The starting design was a nanobody that had no reliable predicted position on its target, a bacterial GyrI-like small molecule binding domain protein. All structures here were computed, and each effect on binding reflects a model's assessment of the interface rather than a measurement.

Target sequence: METIVIKLNPELLENPDLDLRYTVPDRIEELSDKKIMDNGYDYLEGQNNPIGIWMKTESAEQNYQFIIDMLKKEMFLENDLSKSAEIYISKSDCDELENCKKVYPL

Starting nanobody: EVQLVESGGGLVQPGGSLTLSCAASGFTIRYYLMAWYRQAPGKKRELVAAIDSDGSTTYMDSVKGRFTISRDNAKNSVYLQMNSLRAEDTAVYYCARVRGRTGTVLSWGQGTLVTVSS

Co-folded model of the target and the binder:
Amino acid sequence: METIVIKLNPELLENPDLDLRYTVPDRIEELSDKKIMDNGYDYLEGQNNPIGIWMKTESAEQNYQFIIDMLKKEMFLENDLSKSAEIYISKSDCDELENCKKVYPL
Amino acid sequence: EVQLVESGGGLVQPGGSLTLSCAASGFTIRYYLMAWYRQAPGKKRELVAAIDSDGSTTYMDSVKGRFTISRDNAKNSVYLQMNSLRAEDTAVYYCARVRGRTGTVLSWGQGTLVTVSS
Repeated sequence: METIVIKLNPELLENPDLDLRYTVPDRIEELSDKKIMDNGYDYLEGQNNPIGIWMKTESAEQNYQFIIDMLKKEMFLENDLSKSAEIYISKSDCDELENCKKVYPL
Repeated sequence: EVQLVESGGGLVQPGGSLTLSCAASGFTIRYYLMAWYRQAPGKKRELVAAIDSDGSTTYMDSVKGRFTISRDNAKNSVYLQMNSLRAEDTAVYYCARVRGRTGTVLSWGQGTLVTVSS
């Protein structure tokens, strides 16, 4: 399984809400028909300990654009996540962000 | 480097008590789900108790009311208070750093042996 990580910095959110740890991966699973599945959350190194939402899929390179498109079309708990989210990918079962490649924003 | 170091295991009689400690280094536990797992000889490793960053806890059914997981973020440590110990609690106990919701284990400690025997 390959890795997609969605990094959310609470300082950049219009409405910071820890329920994003649940609503974001749930919506991605639903809209992708489980092609992109929840792999849990943690908190990443950096200012204010950004939320890391870890997703697993068979091909990160084929699926990360789907997530970008979704974030541009939908609000999540009153946040436009396309404005502040960062997305990282790896071709491996990655568990450290430093080993992933940033693909959004470029 | 991330390290989890367990201590407090030992030999105890049935009905006795032990407190396990897990000292973390290389990261802060404040924002992680932390857990205790155990592995008895010939069995798979199983979740015993977990505590999320908001303080909410989960226990396996056989330890509810006997074991208590707690965290001290200032000391970067997690604890497992084990009361009313039984022979079936004999196992190596592991501290773990875990992703929330899915239970994906990111880091394991080396383990501390608990033996409950008369």

Residues are numbered sequentially along each chain, not by an antibody scheme, and belong to the nanobody unless assigned to the target. Each candidate was made from the best design so far, called the parent, and carried mutations in the binding loops CDR1, CDR2 or CDR3.

## Candidate 1

S53Y in CDR2 and R99I in CDR3 were together predicted to weaken binding. The pair added an aromatic ring and removed a positive charge, but neither design could be placed reliably, so no contact explained the loss.

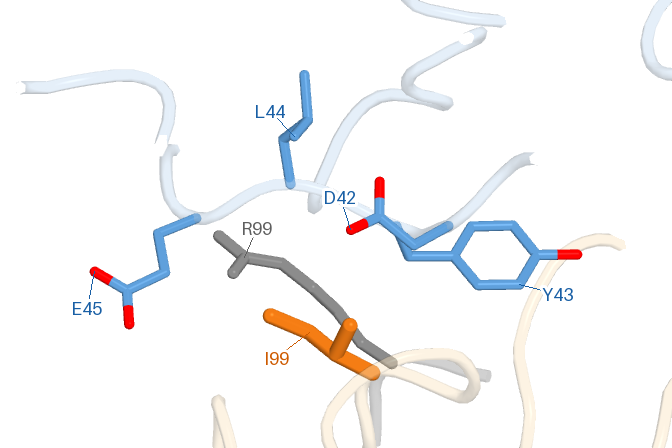
R99I near target D42, Y43, L44 and E45, with the parent laid onto the candidate's pose; in close-ups, old side chains are gray, new ones orange and target residues blue. These views use one predicted model apiece and draw its polar contacts as dashes; only those that persist from model to model count as bonds in the text.

## Candidate 2

Combining D52M in CDR2 with R101L in CDR3 also weakened predicted binding. Two charged side chains became hydrophobic, and the nanobody still found no definite site.

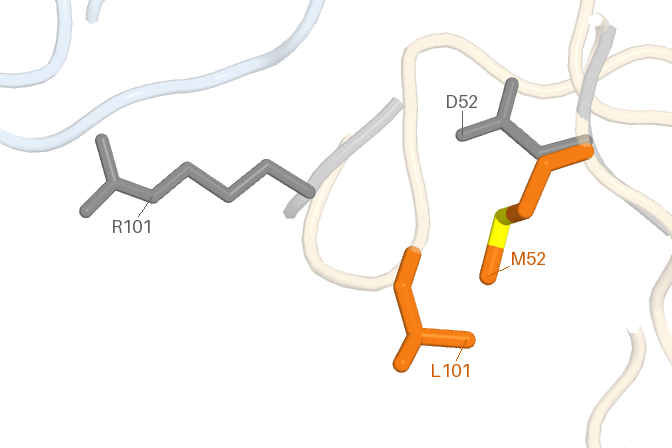
R101L and D52M, with the parent laid onto the candidate's pose and no target residue close enough to draw.

## Candidate 3

The CDR3 mutations G100K and T104K were predicted to weaken binding. They added positive charge and removed a flexible glycine, but without a trustworthy complex the cause remained unclear.

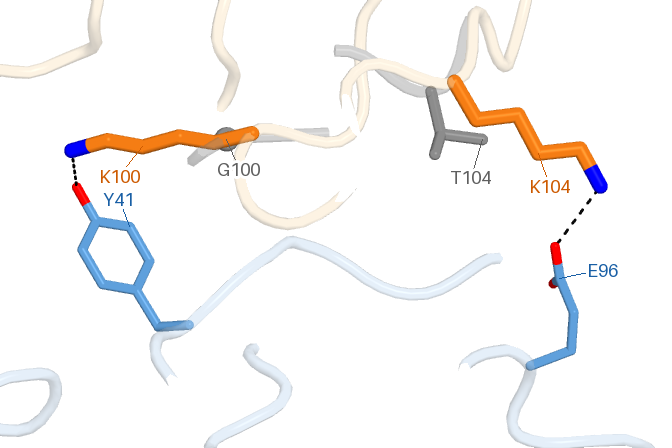
G100K and T104K with target Y41 and E96, the parent laid onto the candidate's pose.

## Candidate 4

Y31N in CDR1 and D52S in CDR2 left predicted binding about the same. Both side chains became smaller, and the placement stayed uncertain. The starting design remained the parent.

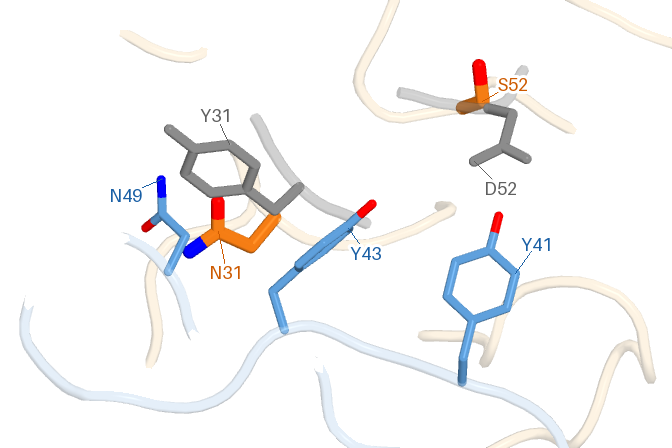
Y31N and D52S with target Y41, Y43 and N49.

## Candidate 5

S53P in CDR2 and T104K in CDR3 were predicted to strengthen binding. The nanobody now took up a defined position, with P53 against target Y43 and K104 forming salt bridges to target D93 and D95.

A long, positively charged lysine suits this acidic target loop in a way threonine cannot. T104K had also appeared in candidate 3, however, so any benefit apparently depended on the accompanying mutation. Both S53P and T104K were carried forward.

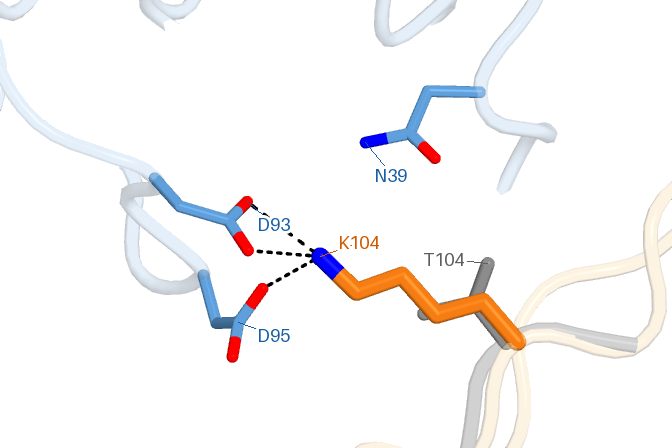
T104K with target N39, D93 and D95.

## Candidate 6

Y31N in CDR1 and G103Y in CDR3 were predicted to strengthen binding greatly. Y31 had rested against target Y43, E45 and N49. The smaller N31 still touched target Y43 and made a backbone-to-backbone hydrogen bond with it. Elsewhere, Y32 gained contact with target D42, L33 met target Y41, and D52 formed a hydrogen bond to target Y43.

Removing the bulky ring may have let CDR1 settle against the target's strand. Position 103 made no consistent contact before or after, although tyrosine could have influenced the shape of CDR3. Y31N had brought no gain in candidate 4, with a different partner and a parent that lacked a defined position. This time both mutations were kept.

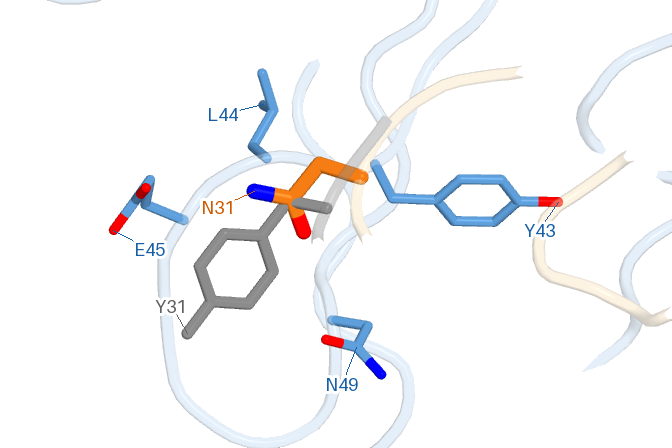
Y31N with target Y43, L44, E45 and N49.

## Candidate 7

Predicted binding weakened with Y32H and D52N. In CDR1, histidine lost the tyrosine's contact with target D42. In CDR2, D52 had formed a salt bridge to target R21 and hydrogen bonds to target Y41 and Y43, whereas N52 only grazed that Y41. L33 also lost its contact, and D54 its salt bridge to target R21.

Asparagine resembles aspartate in shape but lacks its charge, which may have loosened this side of the interface. The parent was retained.

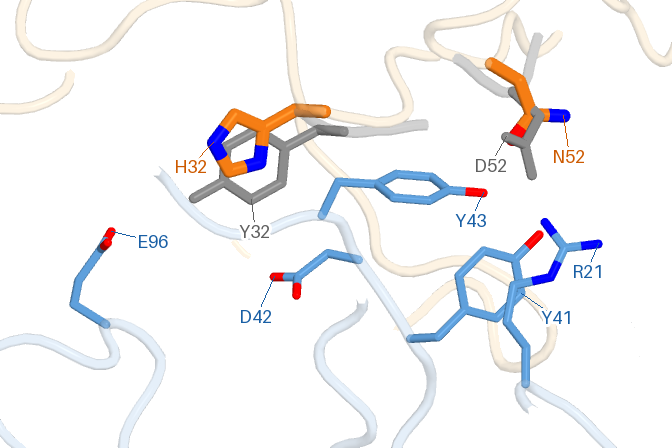
D52N and Y32H with target R21, Y41, D42, Y43 and E96.

## Candidate 8

R101Y and K104L, both in CDR3, were predicted to weaken binding sharply. R101 had lain against target Y22 and Y41, hydrogen-bonded to the backbone of the former, and formed salt bridges with target D26 and D38. K104 had paired with target D93 and D95.

The candidate no longer had a reliable placement, probably because neutral side chains could not complement either acidic patch. It was discarded.

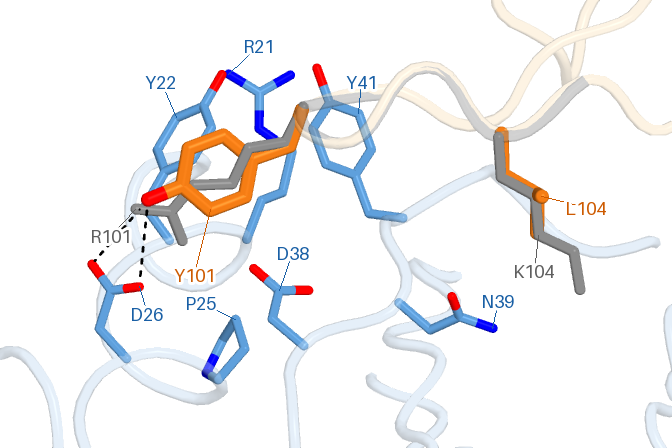
R101Y and K104L with target residues including Y22, D26, D38 and Y41.

## Candidate 9

The reversion P53S, together with G100S, made little difference to predicted binding. Serine touched target Y43 as proline had. S100 preserved glycine's backbone hydrogen bond to target Y41 and added packing against that residue.

T102 gained a hydrogen bond to the backbone of target G40, while L33 lost target Y41 and D52 lost its bonds to target R21 and Y43. Gains and losses may have balanced. Serine appeared tolerable at both positions, but the parent stayed unchanged.

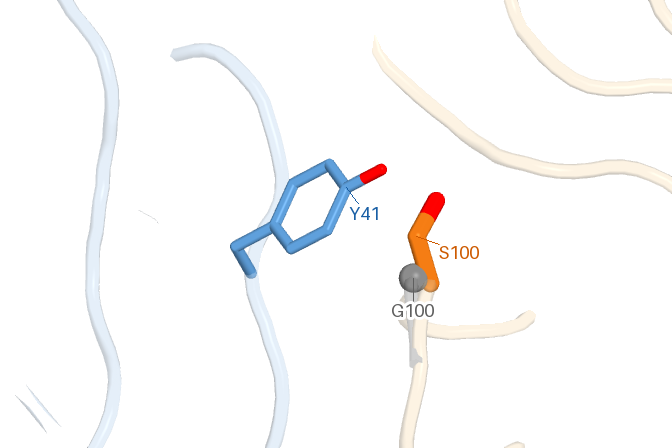
G100S with target Y41.

## Candidate 10

With G100L and T102L in CDR3, predicted binding was much weaker. In the parent, G100 bonded to the backbone of target Y41, and T102 lay along target D38, N39 and G40. Such a close approach to a strand probably left too little room for two leucines. The nanobody lost its defined position, and neither mutation was kept.

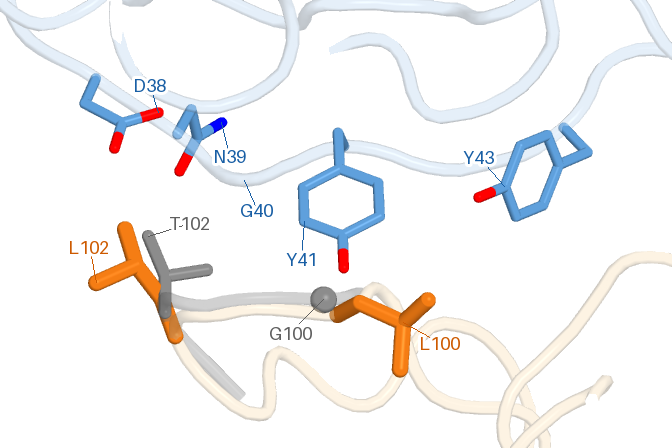
T102L and G100L with target D38, N39, G40, Y41 and Y43.

## Candidate 11

Y32G and R99Q were predicted to weaken binding substantially. Glycine gave up the contact between Y32 and target D42. R99 had packed against target G40, Y41 and W54, bonded to the backbone of target N39 and formed a salt bridge with target D95. The shorter, neutral glutamine merely brushed the surface there.

Neighboring contacts shifted too. R101 gained packing against target D38 as T102 lost it, and the hydrogen bonds from N31 to target Y43 and from R101 to target Y22 disappeared. The two large side chains may therefore have helped seat their loops, and both stayed in the parent.

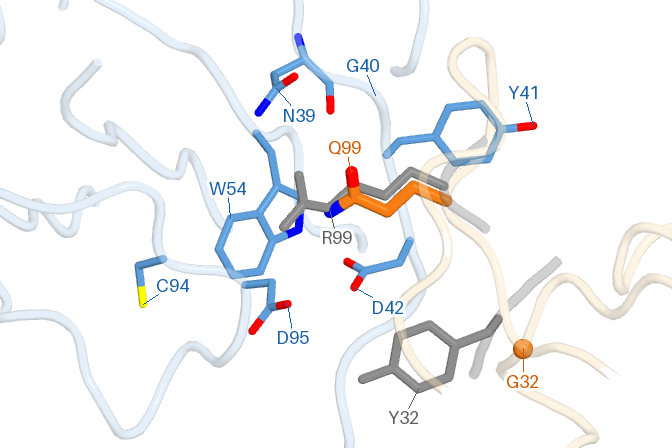
R99Q and Y32G with target N39, G40, Y41, D42, W54, C94 and D95.

## Candidate 12

Y32W and R99D weakened predicted binding severely, leaving no dependable complex. Aspartate put a negative charge where arginine had paired with target D95, so repulsion was a plausible cause, along with lost packing. The effect of a larger ring beside target D42 could not be separated from this. The pair was dropped.

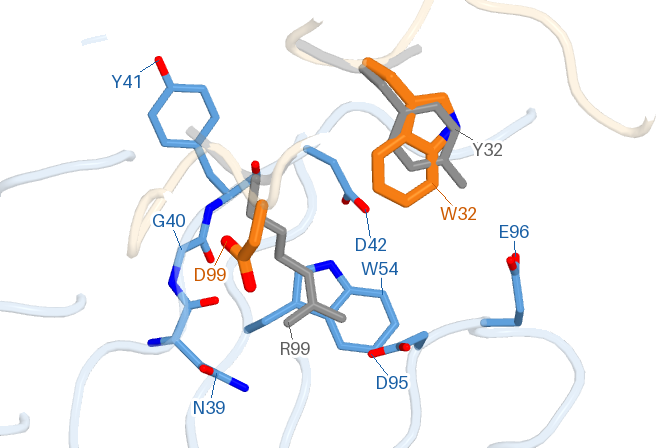
R99D and Y32W laid onto the parent's pose, with target residues including D42, W54, D95 and E96.

## Candidate 13

D52M and R99W were predicted to weaken binding greatly. Methionine could not reproduce the salt bridge from D52 to target R21, and tryptophan offered packing surface but no charge for target D95. The placement again became uncertain, suggesting that hydrophobic bulk was a poor substitute for these charge pairs. The parent stood.

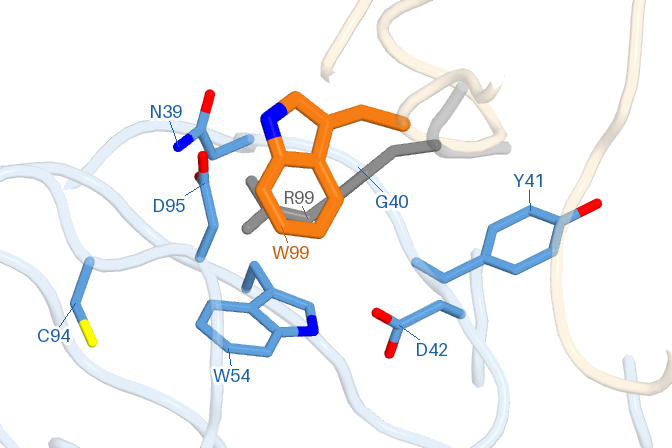
R99W laid onto the parent's pose, with target N39, G40, Y41, D42, W54, C94 and D95.

## Candidate 14

D52T in CDR2 and L106Y in CDR3 led to far weaker predicted binding. Y106 kept leucine's contact with target D95 and added a hydrogen bond to target D42. T52, however, retained none of aspartate's bonds to target R21, Y41 and Y43.

N31 also lost its backbone bond, Y32 its contact with target D42, and D54 its salt bridge. The local gain seemed to be outweighed by disruption across CDR1 and CDR2, to which either mutation could have contributed. Neither was retained.

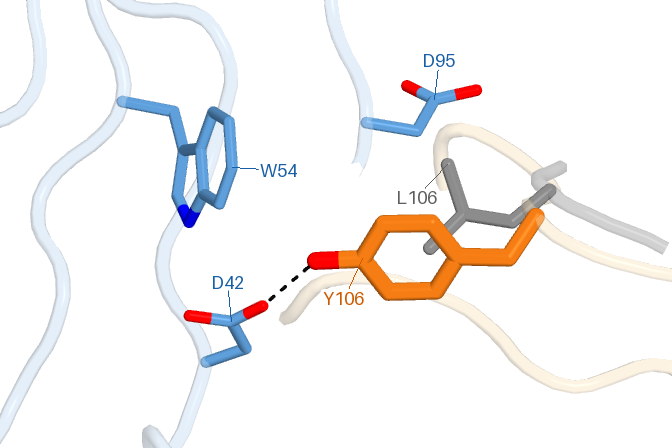
L106Y with target D42, W54 and D95.

## Candidate 15

D54I in CDR2 and G100F in CDR3 were predicted to weaken binding sharply. Isoleucine lost the salt bridge to target R21 and made no lasting contact in its place. F100 kept the backbone bond to target Y41 and packed against target Y41 and Y43.

Meanwhile, N31 lost its backbone bond, and Y32 and L33 their packing, all along that same target strand. The new ring may have displaced CDR1 while the missing charge loosened CDR2. This candidate was set aside.

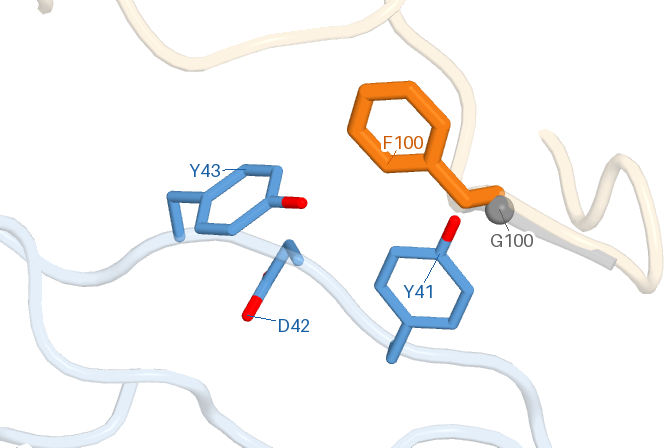
G100F with target Y41, D42 and Y43.

## Candidate 16

T28K in CDR1 and V98A in CDR3 were predicted to strengthen binding. Threonine had scarcely reached target E45, but the longer lysine lay against it and formed a salt bridge. N31 gained a hydrogen bond to target N49, although L33 lost target Y41 and D52 lost its bond to target Y43.

The new charge pair was the most visible explanation. Position 98 had no consistent target contact with either side chain, but an indirect effect of alanine remained possible. Both mutations entered the parent.

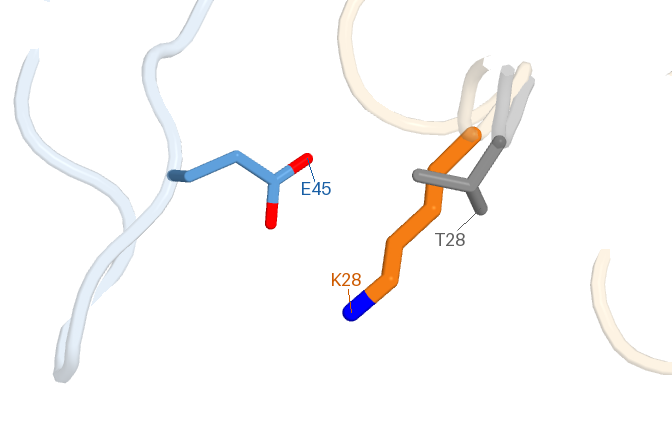
T28K with target E45.

## Candidate 17

R101K and L106K in CDR3 weakened predicted binding. K101 preserved the salt bridges to target D26 and D38 and the packing against target Y22 and Y41. K106 still touched target D95, now bonding to its backbone, and added salt bridges to target D42 and E96. T102 also gained a bond to the backbone of target G40.

Against these gains, K28 lost packing with target E45, N31 its bond to target N49, and R99 a bond to the backbone of target C94. The contacts did not clearly explain the net loss, and the parent was kept.

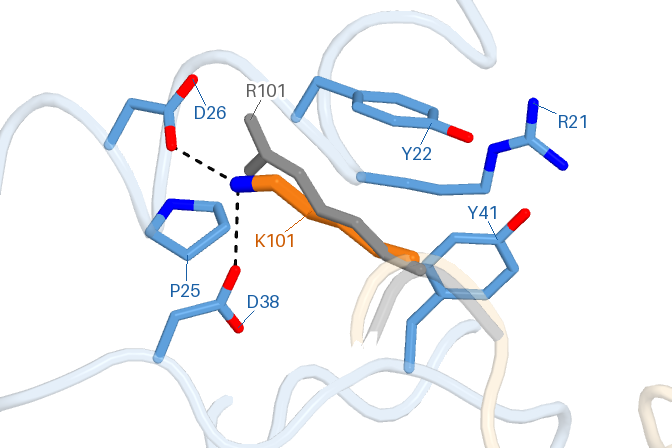
R101K with target R21, Y22, P25, D26, D38 and Y41.

## Candidate 18

D52E and G100R were predicted to weaken binding severely, and the nanobody could no longer be placed with confidence. D52 had engaged target R21 and Y41, while G100 had bonded to the backbone of the same tyrosine. Glutamate preserved the charge but lengthened the side chain, and arginine added bulk and positive charge nearby. Crowding was a possible cause. Neither mutation was adopted.

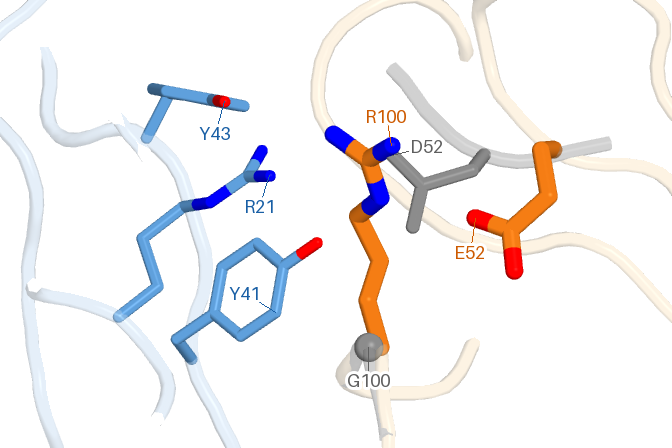
G100R and D52E with target R21, Y41 and Y43.

## The resulting design

Candidate 16 was the best overall, with far stronger predicted binding than the start and a confidently modelled interface. It carried T28K, Y31N, S53P, V98A, G103Y and T104K.

Final nanobody: EVQLVESGGGLVQPGGSLTLSCAASGFKIRNYLMAWYRQAPGKKRELVAAIDPDGSTTYMDSVKGRFTISRDNAKNSVYLQMNSLRAEDTAVYYCARARGRTYKVLSWGQGTLVTVSS

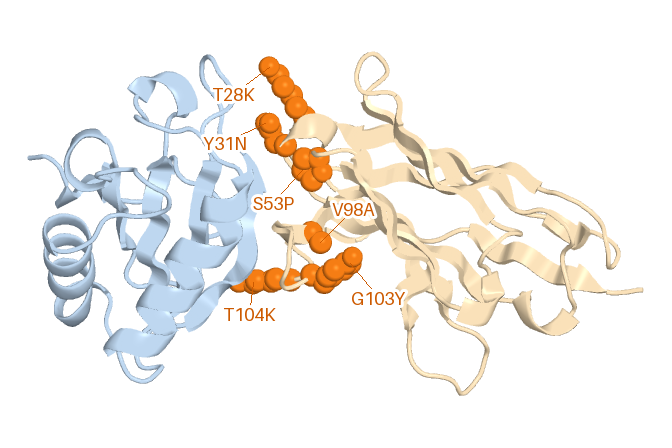
The whole final complex, with the target pale blue, the nanobody pale orange and side chains that differ from the start as orange spheres.

## What the target favored

Because mutations came in pairs, preferences at single positions remained inferences. The predictions favored a binder that lay closely along the target strand from D38 to Y43 and matched the charges around it. N31 and G100 supplied backbone hydrogen bonds, while Y32, P53 and T102 packed along the strand. Position 100 appeared to need a small residue, glycine or serine.

Positive side chains suited the surrounding acids: K28 met target E45, R97 met target E96, and K104 met target D93 and D95. Arginine was favored at 99 and 101, where it combined packing against aromatic residues with salt bridges, R99 to target D42 and D95 and R101 to target D26 and D38. Target R21 called for the opposite charge, supplied by D52 and D54.

The predictions disfavored removing these charges, replacing Y32, or putting bulky residues at 100 and 102. Extra contacts at 100 or 106 brought no predicted benefit when established contacts elsewhere were lost.